Shaping a minibinder to a GGDEF domain-containing protein

A single tryptophan, the only one in the sequence, sits in a helix near the start of this target, at a site that mixes greasy side chains with charged ones. The target is a GGDEF domain-containing protein from an Elusimicrobiota bacterium, possibly just one domain of it, and the binder is a 70-residue minibinder with two helices. Every structure and every effect on binding here comes from computation, with nothing measured.

Target sequence: MSIRREWFKRHLEILTQALGTVLGLKGRGEVQASIAALESALEKAFGMNGQLALAFPLEQFLSLALRGEKASPELLDALSRLFTEYAALLESSGRNSEAASARERAAALRAGL

Starting binder: QEFTRKLERQARKQLRKNIEELREELRNDPGLSPEERARIIRAIRNFREIYRELIRRFRRQAREAARRNQ

Predicted starting complex, target first:
Amino acid sequence: MSIRREWFKRHLEILTQALGTVLGLKGRGEVQASIAALESALEKAFGMNGQLALAFPLEQFLSLALRGEKASPELLDALSRLFTEYAALLESSGRNSEAASARERAAALRAGL
Amino acid sequence: QEFTRKLERQARKQLRKNIEELREELRNDPGLSPEERARIIRAIRNFREIYRELIRRFRRQAREAARRNQ
Repeated sequence: MSIRREWFKRHLEILTQALGTVLGLKGRGEVQASIAALESALEKAFGMNGQLALAFPLEQFLSLALRGEKASPELLDALSRLFTEYAALLESSGRNSEAASARERAAALRAGL
Repeated sequence: QEFTRKLERQARKQLRKNIEELREELRNDPGLSPEERARIIRAIRNFREIYRELIRRFRRQAREAARRNQ
């Protein structure tokens, strides 16, 4: 199995684990910890912090994040859910411009399913 | 969508890093198929295009900021 194929398998796992962590922290009312976990997952999976990830247009973000490969439906779904949660958390923190960007991104990812 | 000066520097650095990582992948991953190699080569070209667009967008923002000071 090539290093490249293993890379994609691990990234879906990272995002799925991050969603679980975020939902647990959110249930405890820990908004800043949830944001930190989400941004850490983006950095771990794709090498980009959340601010940088949102600064790229979606198509450019996906091209960079996936190293030029197409996303599987499972990965698109995981990313859509991740940005949905990110938007809600950012809004709760008063980071409304970033929240709007994350919400738009989640919607665009869902439309691609 | 909009890049601050700091975020623009981070984006350029990230793009250069991503390109070099893809070049290393081409050199060092013996399990790549011909199709995977072709996709990586296209990705490198695409990342260079993204880099050029980033520079163009930042220049537009700088011109717009200069007009606001008049």

At the outset, the binder's first helix lies against the target's Leu52, Phe56 and Leu64, and its second reaches Gln60, Ser63 and Glu69. This is the initial working design, the best so far, against which changes are made and judged.

The first design has valine in place of the binder's Gln14, isoleucine in place of Glu36 and Phe47, and aspartate in place of Asn46. It is predicted to bind far more weakly. Gln14 had rested on the target's Met48 and Leu52, Glu36 had paired with Arg5, and Phe47 had covered Ser63 and Leu64. The variant has no reliable placement, so its own contacts cannot be read.

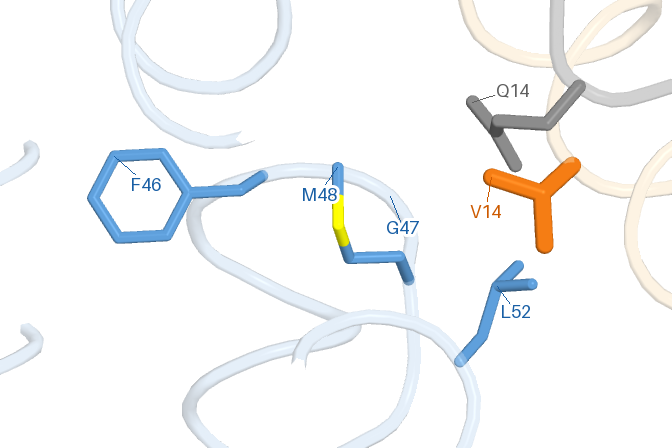
Valine in place of Gln14 near the target's Met48 and Leu52, with the old side chain gray, the new one orange and target residues blue. The close-ups each come from a single predicted structure, whose polar contacts are dashed; some don't hold up in repeat predictions, and the text doesn't count them.

Next come tyrosine in place of Leu22, lysine in place of Arg39, isoleucine in place of Phe47 and threonine in place of Ile50. The predicted loss is large, and the binder's position is uncertain. Shrinking residues 47 and 50 may leave too little nonpolar surface against the target's Gln60, Ser63 and Leu64.

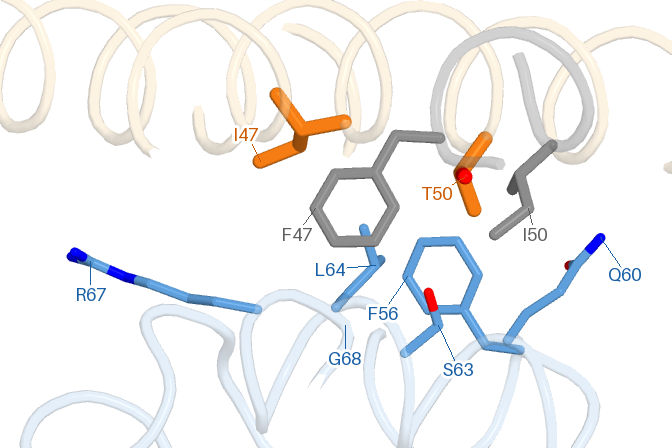
Threonine in place of Ile50 and isoleucine in place of Phe47, by the target's Gln60, Ser63 and Leu64.

With aspartate in place of Glu21, methionine in place of Leu32, arginine in place of Glu36 and histidine in place of Asn46, predicted binding is again much weaker. No dependable arrangement emerges. Glu21 and Glu36 had formed salt bridges with the target's Arg67 and Arg5, so shortening one and reversing the other's charge could both hurt.

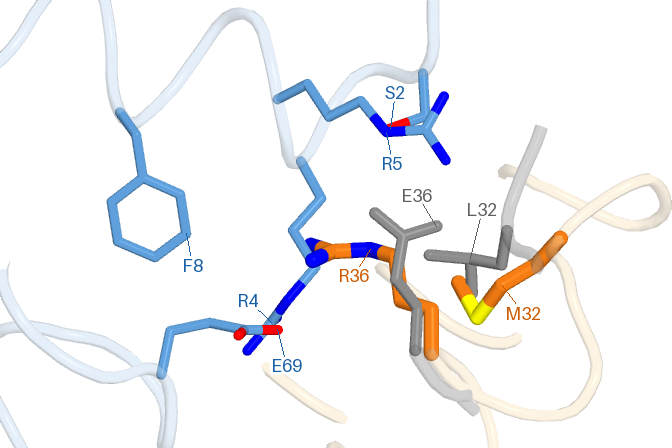
Arginine in place of Glu36 and methionine in place of Leu32, overlaid on the earlier pose near the target's Arg4 and Arg5.

Aspartate in place of Glu36 and leucine in place of Asn46 bring a predicted gain, and both enter the working design. Residue 36 trades its salt bridge with the target's Arg5 for contact with Ile3, including a backbone hydrogen bond. Leu46 settles against Ser63, which asparagine only grazed. The whole binder shifts, losing some first-helix packing while its Lys17 finds the target's Glu43, so the gain may reflect the new seating as much as either side chain.

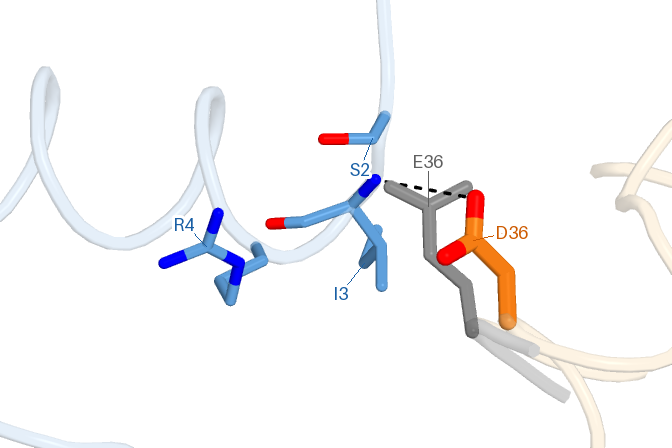
Aspartate in place of Glu36 beside the target's Ser2, Ile3 and Arg4, with the old binder overlaid on the new pose.

The following design puts tryptophan in place of Glu25, methionine in place of Tyr51, serine in place of Glu53 and valine in place of Leu54. Predicted binding falls sharply. Trp25 lies against the target's Ile3 and Trp7 but gives up glutamate's hydrogen bond to Trp7 and salt bridge to Arg67. Ser53 keeps the bond to Gln60. Met51 loses tyrosine's hold on Phe56 and Leu64, and Val54 hardly reaches Phe56, plausibly leaving that greasy patch poorly covered.

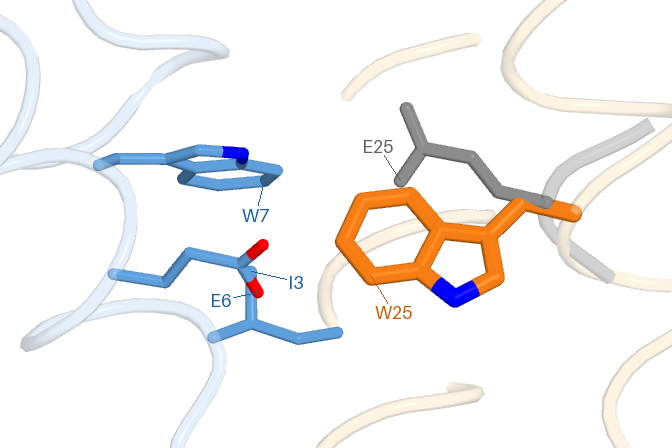
Tryptophan in place of Glu25 near the target's Ile3 and Trp7, with the old binder overlaid on the new pose.

Serine in place of Leu7 and Arg57, glutamate in place of Phe47 and phenylalanine in place of Tyr51 produce a large predicted loss. The model cannot place this binder with confidence. A charge where Phe47 met the target's Leu64 is a likely liability, and serine is probably too short to keep Arg57's hydrogen bond to the Ala55 backbone.

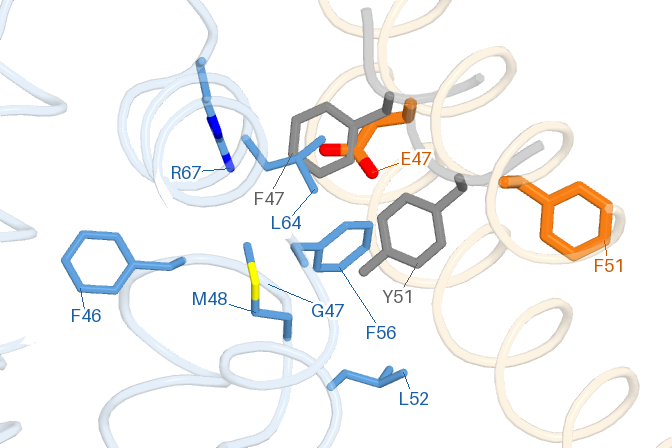
Glutamate in place of Phe47 and phenylalanine in place of Tyr51, overlaid on the earlier pose near the target's Phe56, Leu64 and Arg67.

Another design takes phenylalanine in place of Leu22, aspartate in place of Glu35, leucine in place of Ile50 and glycine in place of Arg52. It is predicted to bind more tightly and becomes the working design. Phe22 keeps leucine's contact with the target's Arg67 and also reaches Trp7, perhaps through its broader ring. Leu50 stays on Gln60 and Leu64 but leaves Phe56, while residues 35 and 52 have no lasting target contact before or after.

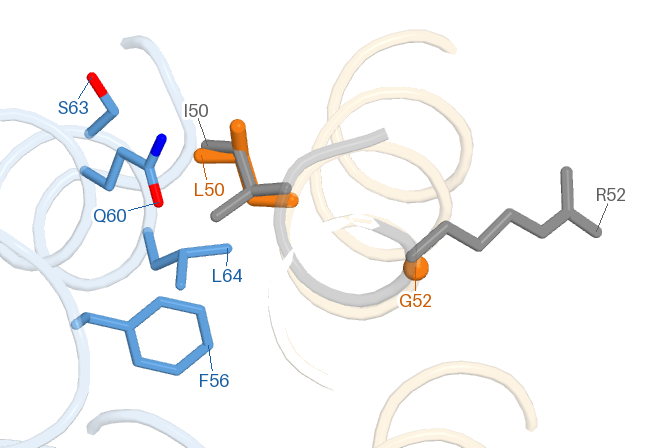
Leucine in place of Ile50 and glycine in place of Arg52, with the target's Phe56, Gln60 and Leu64.

Arginine in place of Phe3, glutamine in place of Arg23, lysine in place of Pro30 and tyrosine in place of Arg39 weaken predicted binding. Of these positions, only 39 engages the target much. Tyrosine there touches Ile3, Arg4, Trp7, Arg67 and Glu69, but cannot form arginine's salt bridge with Glu69. The wider contact apparently fails to repay that loss.

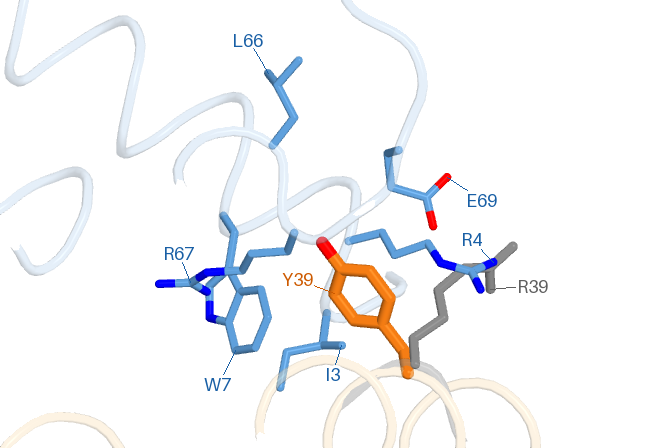
Tyrosine in place of Arg39 among the target's Ile3, Arg4, Trp7, Arg67 and Glu69.

Then come lysine in place of Gln14, alanine in place of Glu25, and tyrosine in place of both Ile40 and Phe47. The result is a predicted gain, and the working design adopts them all. Lys14 forms a salt bridge with the target's Glu43, which glutamine merely touched. Tyr47 keeps the contact with Leu64 and adds a hydrogen bond to its backbone, while Tyr40 covers Ile3 and Trp7 as isoleucine did. Ala25 gives up links to Trp7 and Arg10, which this combination can apparently spare.

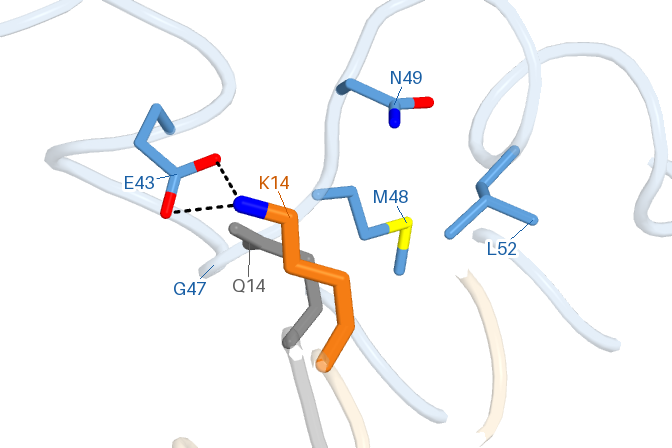
Lysine in place of Gln14 near the target's Glu43 and Leu52.

A design with arginine in place of Lys14 and Glu53, histidine in place of Phe22 and valine in place of Leu46 is predicted to bind much more weakly. Arg14 preserves the salt bridge to the target's Glu43 and adds a bond to the Gly47 backbone, so the trouble may lie elsewhere. His22 only brushes Arg67, Val46 loses leucine's contacts with Ser63 and Arg67, and Arg53 drops the hydrogen bond to Gln60.

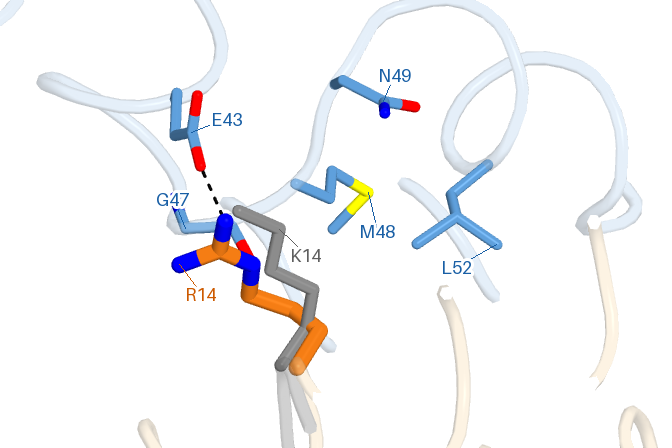
Arginine in place of Lys14 by the target's Glu43, Gly47 and Leu52.

Phenylalanine in place of Leu46 and lysine in place of Leu50 give a large predicted loss, with no settled binding position. The leucines had lain along the target's Gln60, Ser63, Leu64 and Arg67. A ring may be too bulky at 46, and a charge at 50 would be a poor neighbor for Leu64.

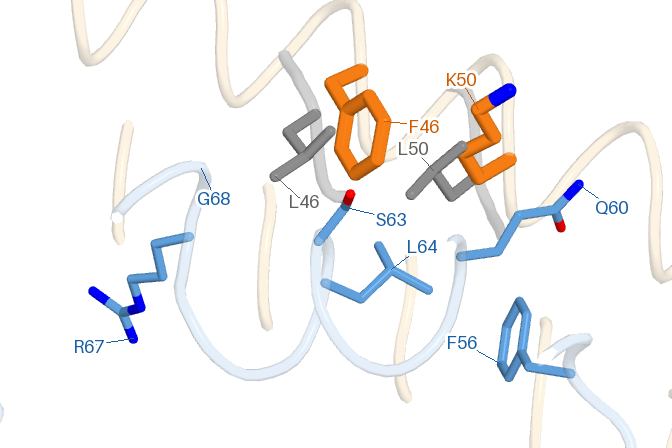
Phenylalanine in place of Leu46 and lysine in place of Leu50, near the target's Gln60, Ser63, Leu64 and Arg67.

Leucine in place of Lys14, aspartate in place of Asn18, glutamine in place of Arg39 and asparagine in place of Tyr40 make predicted binding far weaker. The binder's placement is unreliable, but the changes remove the charges that paired with the target's Glu43 and Glu69, along with the ring on Ile3 and Trp7. Aspartate also lacks the amide that Asn18 could offer the Gly47 backbone.

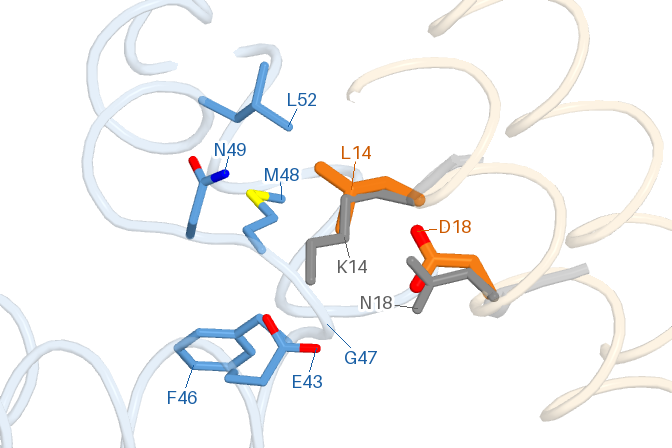
Leucine in place of Lys14 and aspartate in place of Asn18, overlaid on the earlier pose near the target's Glu43 and Gly47.

With threonine in place of Gln10, arginine in place of Lys17, methionine in place of Leu50 and glycine in place of Tyr51, the predicted loss is steep. No trustworthy complex forms. Glycine removes the ring that covered the target's Phe56 and Leu64 and may loosen the helix, while threonine may fall short of Gln10's partner, Asn49.

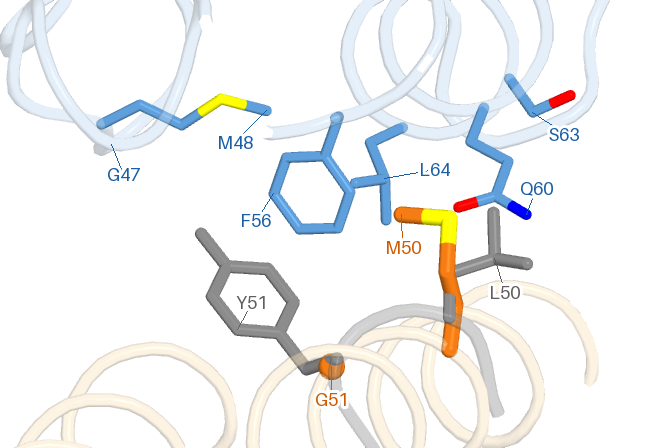
Methionine in place of Leu50 and glycine in place of Tyr51, overlaid on the earlier pose near the target's Phe56, Gln60 and Leu64.

The next design has valine in place of Leu7, proline in place of Asp36, and lysine in place of Arg39 and Leu46. It is predicted to bind far more weakly, and its position is unresolved. Proline cannot reproduce aspartate's hydrogen bond to the target's Ile3, and Lys46 would bring positive charge close to Arg67.

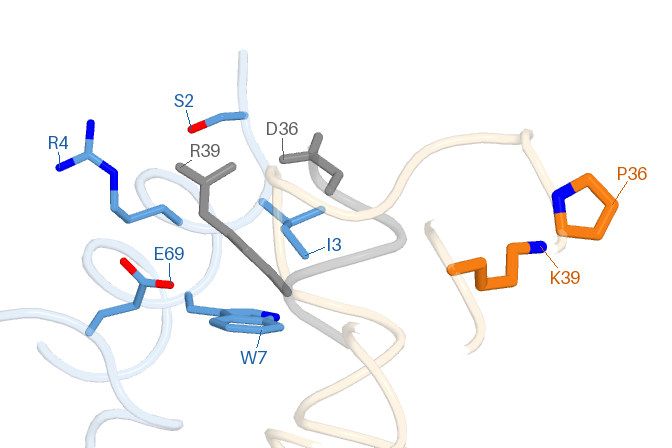
Lysine in place of Arg39 and proline in place of Asp36, overlaid on the earlier pose near the target's Ile3, Trp7 and Glu69.

Tyrosine in place of Phe3, alanine in place of Leu32 and Leu46, and tryptophan in place of Tyr51 also bring a large predicted loss. Residues 3 and 32 were marginal at the interface. Alanine may be too small to reach the target's Ser63 and Arg67, or tryptophan too large beside Phe56 and Leu64, but without a credible pose these remain guesses.

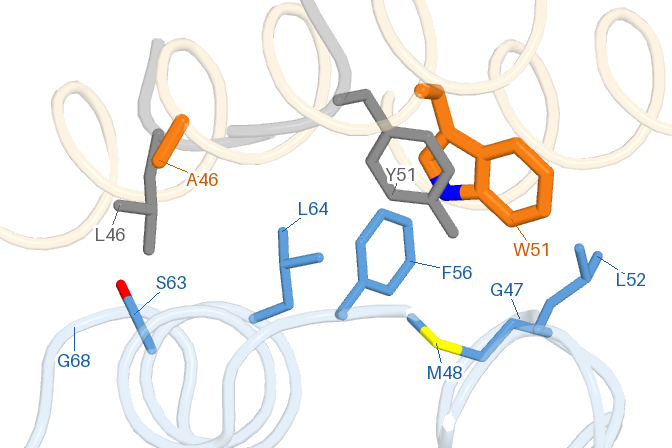
Tryptophan in place of Tyr51 and alanine in place of Leu46, with the target's Phe56, Ser63 and Leu64.

Glutamate in place of Asp36, alanine in place of Arg39, glutamine in place of Glu53 and leucine in place of Phe58 lower predicted binding. Ala39 abandons the target's Ile3, Arg4, Trp7 and Glu69, and Glu36 still touches Ile3 but loses the backbone hydrogen bond. Gln53 keeps its bond to Gln60 and Phe58 had little contact to lose, which points toward positions 36 and 39.

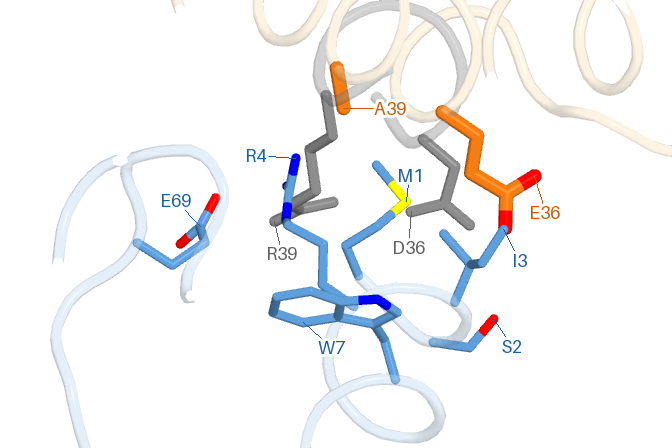
Alanine in place of Arg39 and glutamate in place of Asp36, near the target's Ser2, Ile3, Trp7 and Glu69.

Serine in place of Leu7 and histidine in place of Tyr40 cause a sharp drop in predicted binding, and the binder has no convincing placement. Leu7 had rested on the target's Gln51, and Tyr40 on Ile3 and Trp7. Both replacements are smaller and more polar, so either could undo useful packing.

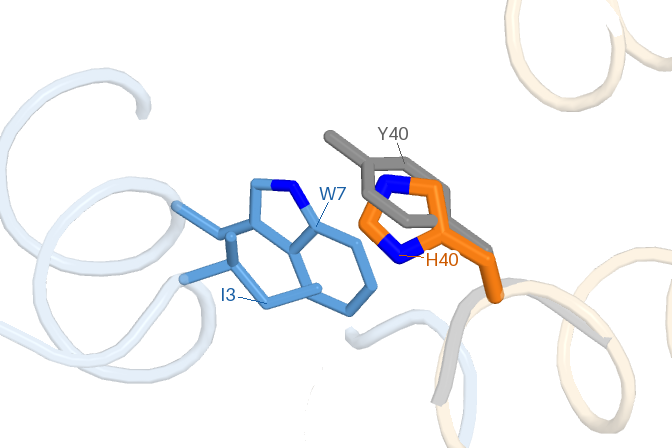
Histidine in place of Tyr40, overlaid on the earlier pose beside the target's Ile3 and Trp7.

Glutamine in place of Lys14 and Tyr47, tyrosine in place of Arg39 and isoleucine in place of Tyr40 give much weaker predicted binding. Ile40 still covers the target's Ile3 and Trp7. However, the salt bridges from residue 14 to Glu43 and from 39 to Glu69 are gone, and Gln47 scarcely meets Leu64, which together could explain the drop.

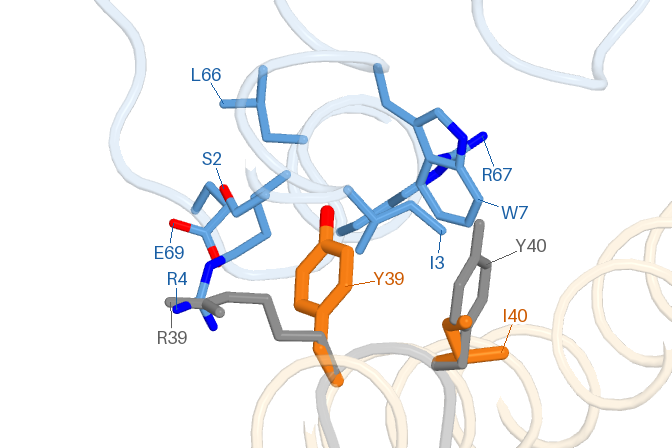
Tyrosine in place of Arg39 and isoleucine in place of Tyr40, near the target's Ile3, Trp7 and Glu69.

The working design is thus the best overall, carrying Lys14, Phe22, Ala25, Asp35, Asp36, Tyr40, Leu46, Tyr47, Leu50 and Gly52. It is predicted to bind far more tightly than the starting binder, with a confidently modelled interface.

Final binder: QEFTRKLERQARKKLRKNIEEFREALRNDPGLSPDDRARYIRAIRLYRELYGELIRRFRRQAREAARRNQ

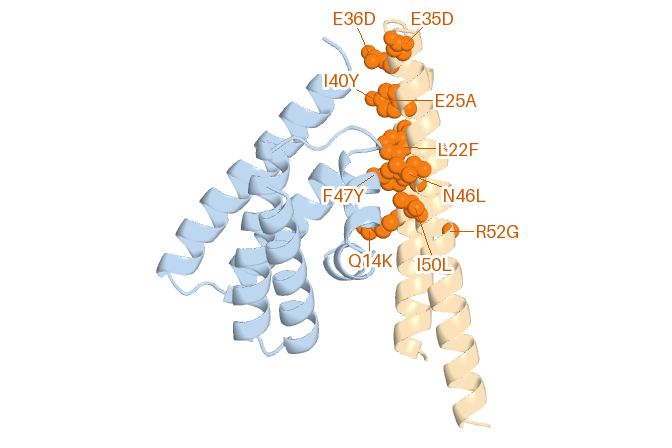
The final complex, with the target pale blue, the binder pale orange and side chains that differ from the start as orange spheres.

Since changes came in groups, the preferences at individual positions are inferences. The predictions favor a second helix with substantial nonpolar and aromatic side chains: leucines at binder positions 46 and 50 along the target's Gln60 to Arg67, tyrosines at 47 and 51 over Leu64 and Phe56, and Leu54 on Ala55 and Phe56. The binder's Tyr40 covers the target's Ile3 and Trp7, and Phe22 in the first helix rests on Arg67.

Around that core, the predictions favor positive charges at binder positions 14 and 17 facing the target's Glu43, arginine at 39 facing Glu69, and a short aspartate at 36 for the Ile3 backbone. The binder's Gln10, Asn18, Glu53 and Arg57 add hydrogen bonds to Asn49, Gly47, Gln60 and Ala55, respectively. They disfavor charges at binder positions 46, 47 and 50, smaller polar side chains at 40, and replacing Arg39 or Tyr51, even with something similar.